# A minibinder against the phosphatase SixA

The target was SixA, a phosphohistidine phosphatase from the Terrabacteria group, possibly a single domain of the full protein. Its binding site combined a helix, a region of beta sheet, nearby loops and the C-terminal tail.

Target sequence: MRLYLLRHGKAEERAAWHGDDASRPLTAAGEEEVRREAEALHALGLAPDVIVTSPLARARRTAEIVSAGLGLEGRLVEDARLAPGFDVARLEQLAAAHGAPESLMVVGHEPDFSETIGALIGGGDVAMRKGGLARVDVTGFVAGGGRLVWLLPPSLLQGR

Starting minibinder, 79 residues: MDNYRVNEVLLFESVEINGKKYYFAIYRVTDLEDGKLKIMFAYFSNESNGFEPVELFPADTSVEEARERGLAALRELLR

Modelled complex:
Amino acid sequence: MRLYLLRHGKAEERAAWHGDDASRPLTAAGEEEVRREAEALHALGLAPDVIVTSPLARARRTAEIVSAGLGLEGRLVEDARLAPGFDVARLEQLAAAHGAPESLMVVGHEPDFSETIGALIGGGDVAMRKGGLARVDVTGFVAGGGRLVWLLPPSLLQGR
Amino acid sequence: MDNYRVNEVLLFESVEINGKKYYFAIYRVTDLEDGKLKIMFAYFSNESNGFEPVELFPADTSVEEARERGLAALRELLR
């Protein structure tokens, strides 16, 4: 299975947000960065069979922007398994619940995604950049059952 | 990429070569044959649906040097 793990975009600072954490939104700058990322992903030809998002507002909005930029709005669904506390066991359940697709995008949170990747690749030294996309090729939901193929930052980096 | 594990992305940019836009990345990777860290310049190939290595550098190579030399190698590859 080709697995794409997408972190939500830049959200309002937790300390400055007075509402419920689940409702904490993307910043305007965060939305713009996600739009630019969606353009790059479209240019790379990414077309996941299913896009599954955390129900938290910042993740859902990220997934909405990316699915729209890919022309894949009809493939976007919500699943509470992607809320904070996501791990390899929840990934396996989520993949099965959505038809075990050949390619799956999940939109969610740190540190869950870095920890899930680390578990899948057998605990190797992985320094996942904040606000990025990872591709992991999964042959089994066990330690060493995944290979980290590549990483992308949340937006294009200029030089250096 | 089968012989490497990506540890970190150091750069992700686009470049125009012969009127076509290409995406490239500079990775810190573990070479699975010798277990050593290296710097990799790779470009996204629509044919393979993934990043293809273009050039490898010693682990202490600067991002600027890897970018300059990697782009020169990519332009030659795409001739």

On the target, the helix supplied Ala40, Ala43 and Leu44. A largely hydrophobic strand ran from Arg147 to Leu152 and led into the tail, while Asp125 and Ala127 lay in a loop.

All structures and effects on binding described here were computational predictions, with nothing measured in the lab. Each mutant was made from, and compared with, the working design, meaning the best sequence up to that point.

## The target's helix and hydrophobic strand

The first mutant combined D2S in a loop, L10K in strand 1 and Y23D in strand 2, and predicted binding was reduced. Binder Asp2 had formed a salt bridge with target Arg147, Leu10 had only grazed the tail, and Tyr23 had covered target Ala40, Ala43, Leu44 and Leu156. The mutant could not be placed reliably. A carboxylate facing that nonpolar patch was a plausible cause, though it was not tested alone.

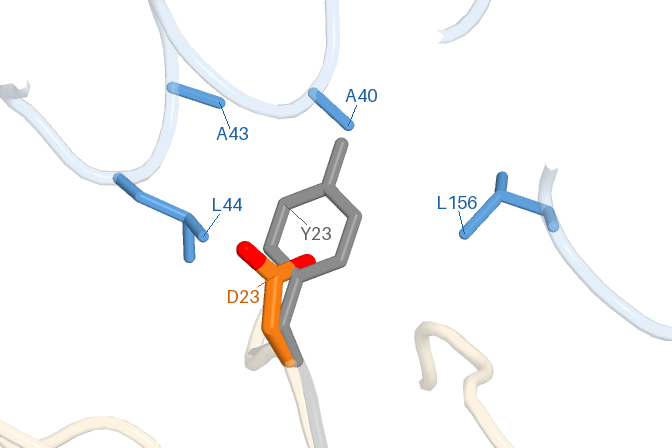
Y23D laid onto the earlier pose, with the old side chain gray, the new one orange, and target Ala40, Ala43, Leu44 and Leu156 blue. These views use one predicted model apiece and draw its polar contacts as dashes; the text follows the consensus of the predictions, so the two can differ.

Pairing L10F with F44V, in strand 3, also reduced predicted binding. Binder Phe44 had rested against target Leu44, whereas Leu10 had hardly reached target Leu157. Valine may have left the interface underfilled, but no dependable pose emerged to show it.

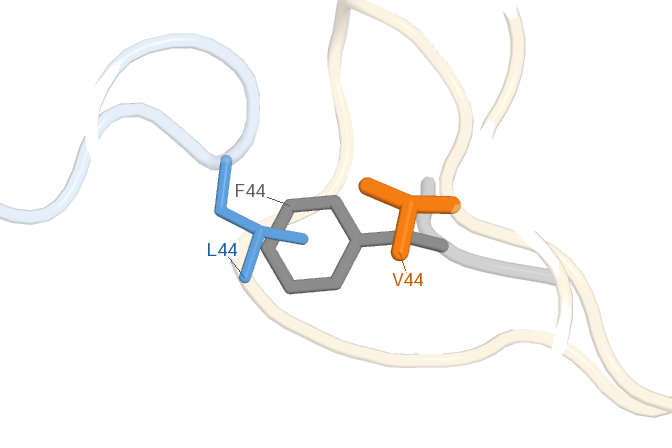
F44V beside target Leu44.

With F12Y in strand 1 and E64I and R67A in the binder's helix, predicted binding was reduced. Neither helix residue had touched the target consistently, but binder Phe12 had sat among target Ala40, Leu152, Pro153 and Leu156. Burying a hydroxyl there could have been costly, although the mutant's placement was uncertain.

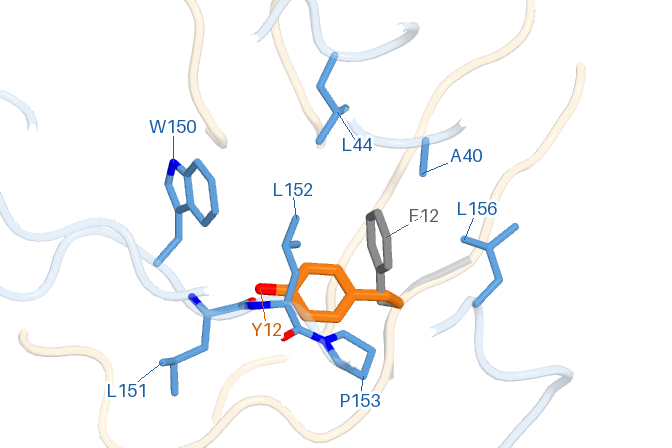
F12Y laid onto the earlier pose, among target Ala40, Leu152, Pro153 and Leu156.

V6I in strand 1, together with F44W, improved predicted binding, and both changes entered the working design. Binder Val6 had met only target Leu151, while isoleucine also reached Leu148 and Trp150. Binder Trp44 kept the contact with target Leu44 and added Trp150. Both larger side chains appeared to cover more of the hydrophobic strand.

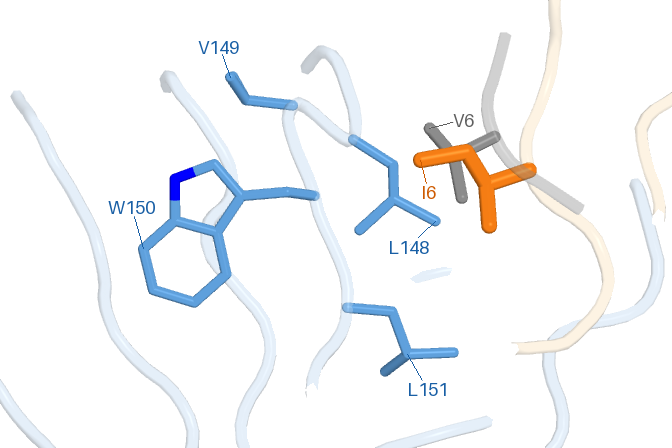
V6I against target Leu148, Val149, Trp150 and Leu151.

The next mutant carried L11F in strand 1 and Y23L, and its predicted binding was greatly reduced. Binder Leu11 had touched target Gln158, and Tyr23 had lain against target Ala43 and Leu44. No reliable pose remained. As with Y23D, losing the ring may have mattered, but neither change was isolated.

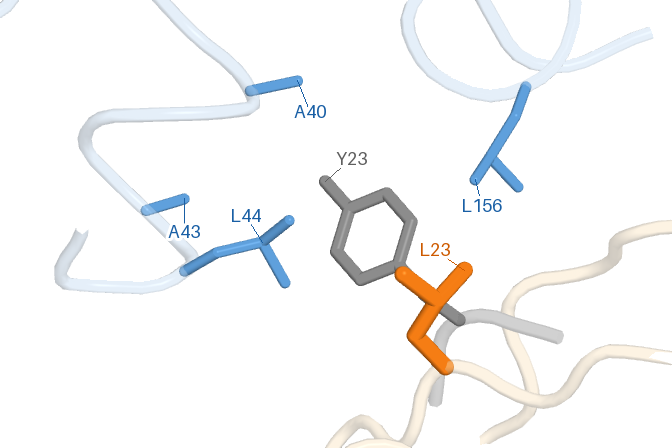
Y23L near target Ala40, Ala43, Leu44 and Leu156.

## Strand 1 along the target's tail and loop

F12K alone sharply reduced predicted binding. Binder Phe12 had nestled against target Leu152, Pro153 and Leu156, with a main-chain hydrogen bond to Leu157. With lysine, the complex could not be modelled with confidence, suggesting that this nonpolar pocket tolerated a flexible, charged side chain poorly.

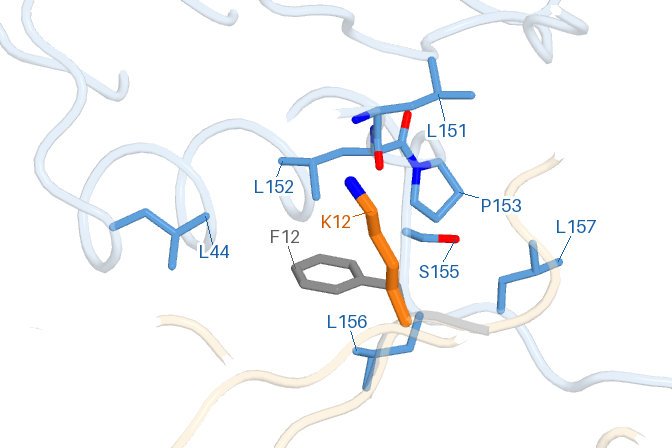
F12K laid onto the earlier pose, near target Leu152, Pro153, Leu156 and Leu157.

Combining V9A in strand 1 with N49M in strand 4 improved predicted binding, and both were kept. Binder Ala9 retained valine's contacts with target Leu151 and Pro153 and added Leu152, perhaps because a smaller residue allowed a closer approach. Binder Met49 preserved the backbone hydrogen bond to target Arg135 and reached Gly45.

Elsewhere, binder Glu8 gained a salt bridge to target Arg129, while binder Arg67 came near the similarly charged target Arg160. Binder Ile6 lost target Leu148, and Phe12 lost its hydrogen bond to the tail. The net gain could not be assigned to either change.

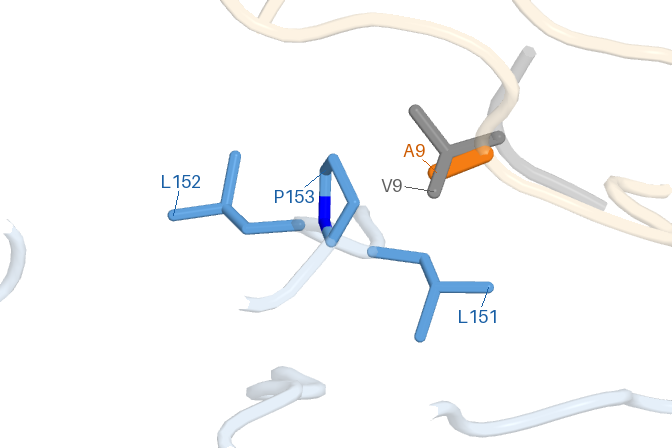
V9A beside target Leu151, Leu152 and Pro153.

N7K in strand 1 and Y27N in strand 2 left predicted binding essentially unchanged, so the pair was not adopted. Binder Lys7 lost asparagine's hydrogen bond to the backbone of target Asp125 but kept the main-chain pairing with Ala127. Binder Asn27 still bonded to the backbone of target Leu151, without tyrosine's packing. Binder Ile6 regained target Leu148, which may have offset these losses.

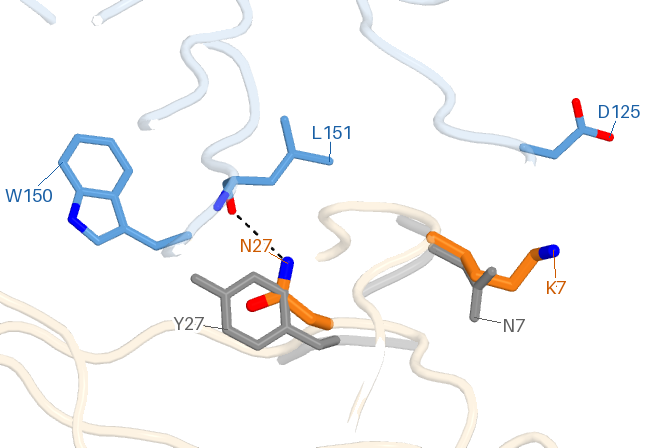
N7K and Y27N with target Asp125, Trp150 and Leu151.

When N7K was combined with S14E in strand 1 and L32K in a loop, predicted binding improved, and all three were carried forward. Binder Lys7 again kept only the pairing with target Ala127. Binder Glu14 settled against target Leu156, which serine had merely brushed, while position 32 had no consistent contact before or after. The closer fit to the tail was a possible explanation, although binder Glu8 lost its salt bridge.

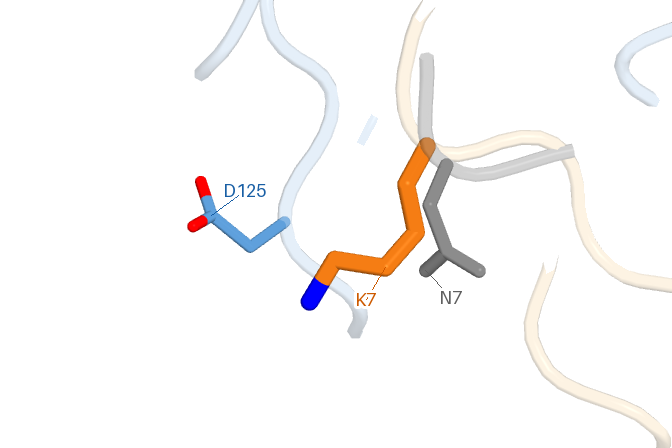
N7K beside target Asp125.

## Around target Trp150

R5K in strand 1 and S48G in a loop greatly reduced predicted binding. Their own contacts did not explain this: before and after, binder position 5 had no steady partner and position 48 only skimmed target Arg135. Binder Glu8 regained its salt bridge, but Ile6 lost target Trp150, so the effect may have been indirect.

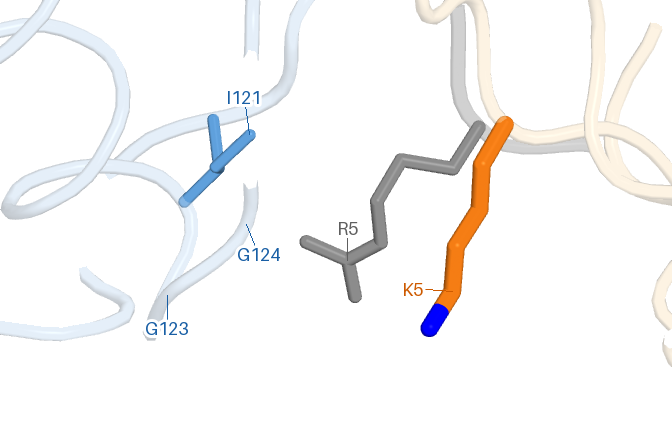
R5K near target Ile121, Gly123 and Gly124.

For W44F with M49F, predicted binding was reduced. Binder Phe44 still met target Leu44 but no longer reached Trp150. Binder Phe49 kept the backbone hydrogen bonds that Met49 by then made to target Arg135 and Trp150, and it leaned on Gly45 and Leu46. That packing and a restored salt bridge from binder Glu8 apparently did not make up for the smaller ring at position 44.

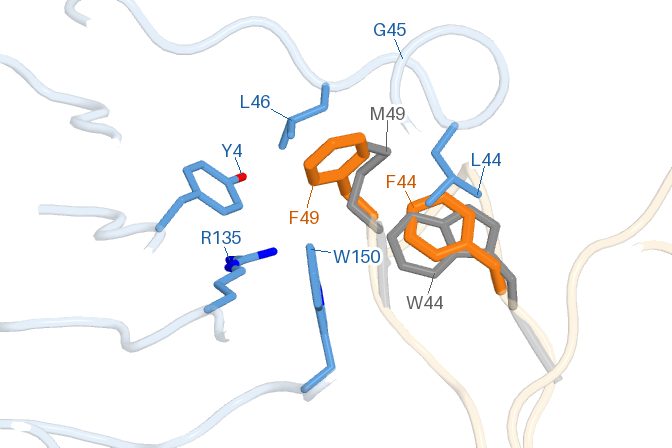
M49F and W44F among target Leu44, Gly45, Leu46, Arg135 and Trp150.

The strand 1 changes R5Y, I6F and K7Y strongly reduced predicted binding. Binder Phe6 contacted target Leu148 and Val149 in place of isoleucine's partners, Trp150 and Leu151. Binder Tyr7 kept its main-chain pairing and added contact with target Asp125, while Tyr5, like arginine, found no lasting partner. The shift at position 6 seemed the likeliest cost.

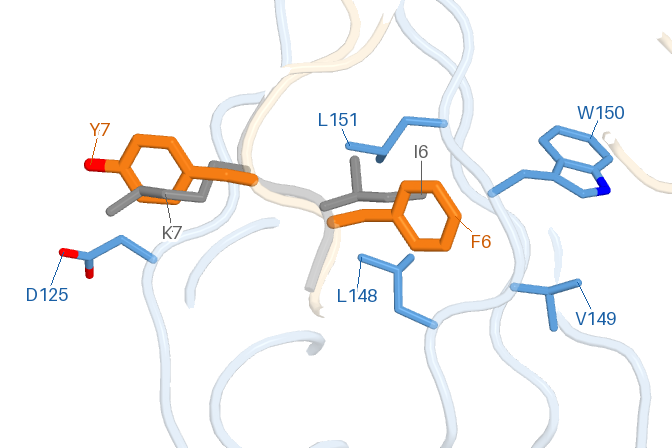
I6F and K7Y with target Asp125 and Leu148 through Leu151.

After W44V and M49V, predicted binding was greatly reduced. Binder Val44 touched target Leu44 but missed Trp150, and Val49 lost the backbone hydrogen bonds to target Arg135 and Trp150. Valine was probably too short at position 44, and its branching may have disturbed the fit at 49.

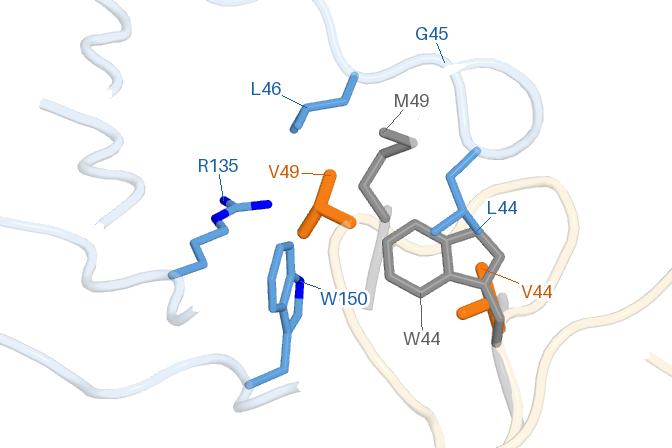
M49V and W44V near target Leu44, Gly45, Leu46, Arg135 and Trp150.

The single reversion I6V reduced predicted binding. Binder Val6 kept target Leu151 but lost Trp150. This isolated a benefit of isoleucine, most likely because its extra carbon reached the target's indole ring.

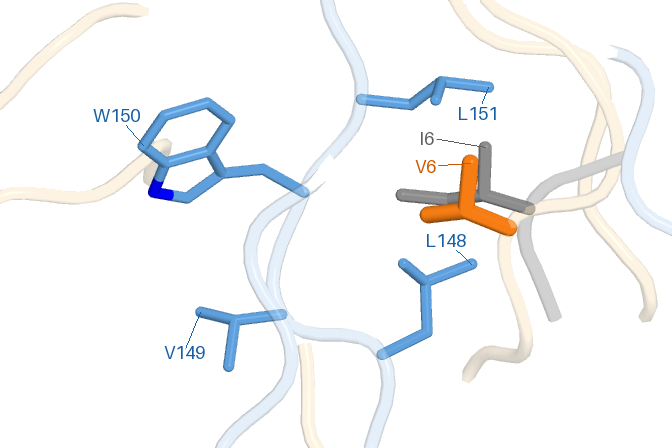
I6V against target Leu148, Val149, Trp150 and Leu151.

## Strand 4 and the target's sheet

M49E and F51W, both in strand 4, sharply reduced predicted binding. Binder Met49 had bonded through its backbone to target Arg135 and Trp150, and Phe51 had rested on target Trp150 and Leu152. The mutant had no trustworthy placement. Either a charge near nonpolar surface or crowding by the larger ring could have been responsible.

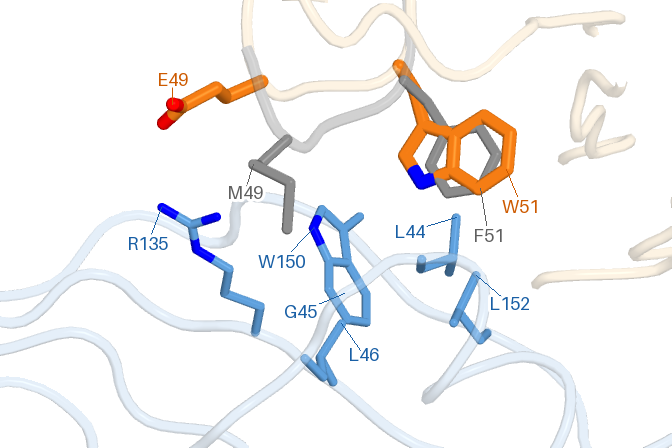
M49E and F51W with target Gly45, Leu46, Arg135, Trp150 and Leu152.

G50E, in the same strand, greatly improved predicted binding and joined the working design. Binder Gly50 had scarcely met target Trp150, whereas glutamate formed a salt bridge with target Arg147 and lay against Val149. These gains appeared to outweigh its closeness to the negatively charged target Asp137. Binder Arg5 also picked up target Ile121, and Met49 reached target Leu46.

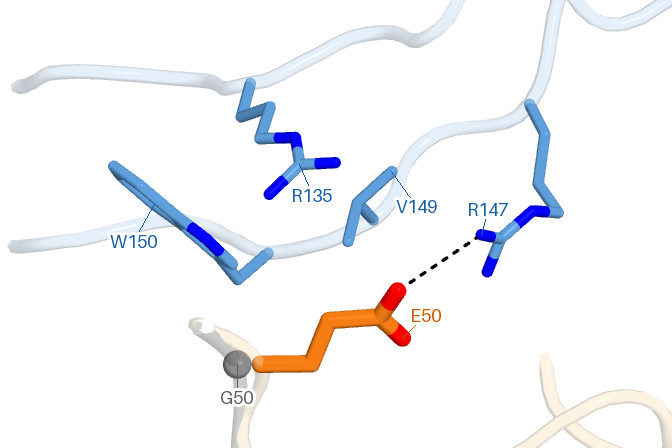
G50E among target Arg135, Arg147, Val149 and Trp150.

With E14K and E50D, predicted binding was strongly reduced. Binder Lys14 gave up the main-chain bond to target Leu157 and most of the contact with Leu156, and binder Phe12 also lost its bond to the tail. Binder Asp50 touched target Trp150 instead of Arg147 and Val149, perhaps being too short for the salt bridge. Binder Asp2 paired with target Arg147 and Tyr23 covered more of the target's helix, but these gains evidently did not compensate. Either change could have driven the loss.

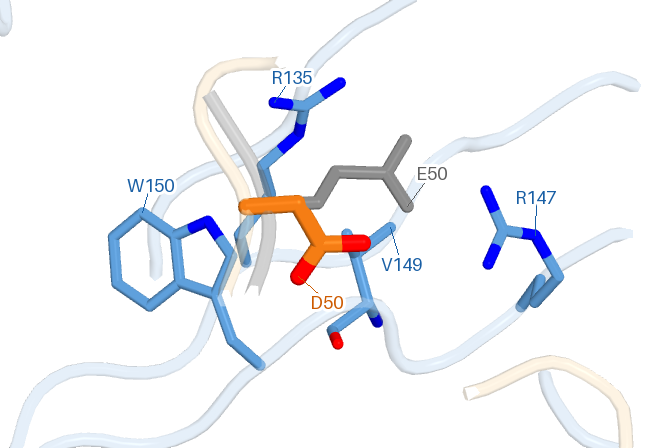
E50D among target Arg135, Arg147, Val149 and Trp150.

## The whole interface

The best design was the G50E mutant, which also carried V6I, N7K, V9A, S14E, L32K, F44W and N49M. Its predicted binding was greatly improved over the start, and its interface was modelled with confidence.

Final sequence: MDNYRIKEALLFEEVEINGKKYYFAIYRVTDKEDGKLKIMFAYWSNESMEFEPVELFPADTSVEEARERGLAALRELLR

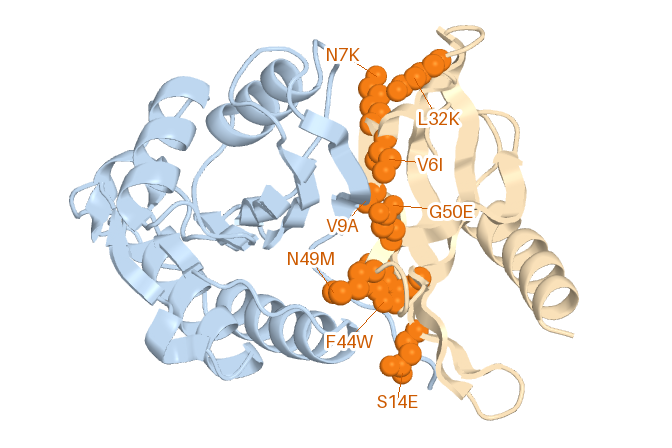
The final complex, with the target pale blue, the binder pale orange and the side chains that differ from the start as orange spheres.

The predictions favored a binder that enclosed target Trp150 through Pro153 in well-fitted nonpolar side chains. The clearest evidence came from single changes: isoleucine over valine at binder position 6, and phenylalanine over lysine at 12. Beside that patch, they strongly favored glutamate over glycine at binder position 50, within reach of target Arg147.

Support for other binder residues came only from combined changes. These favored a large aromatic at 44 spanning target Leu44 and Trp150, Tyr23 against the target's helix, Phe51 against its strand, a small Ala9, a flexible nonpolar Met49, and Glu14 along the tail. Backbone hydrogen bonds to target Ala127, Arg135, Trp150 and Leu157 completed the modelled interface.

The predictions disfavored charged or more polar replacements at binder positions 12 and 23, smaller side chains at 44, and mutants that drew position 6 away from target Trp150. They did not reward every salt bridge: the one from binder Glu8 to target Arg129 came and went without tracking predicted binding.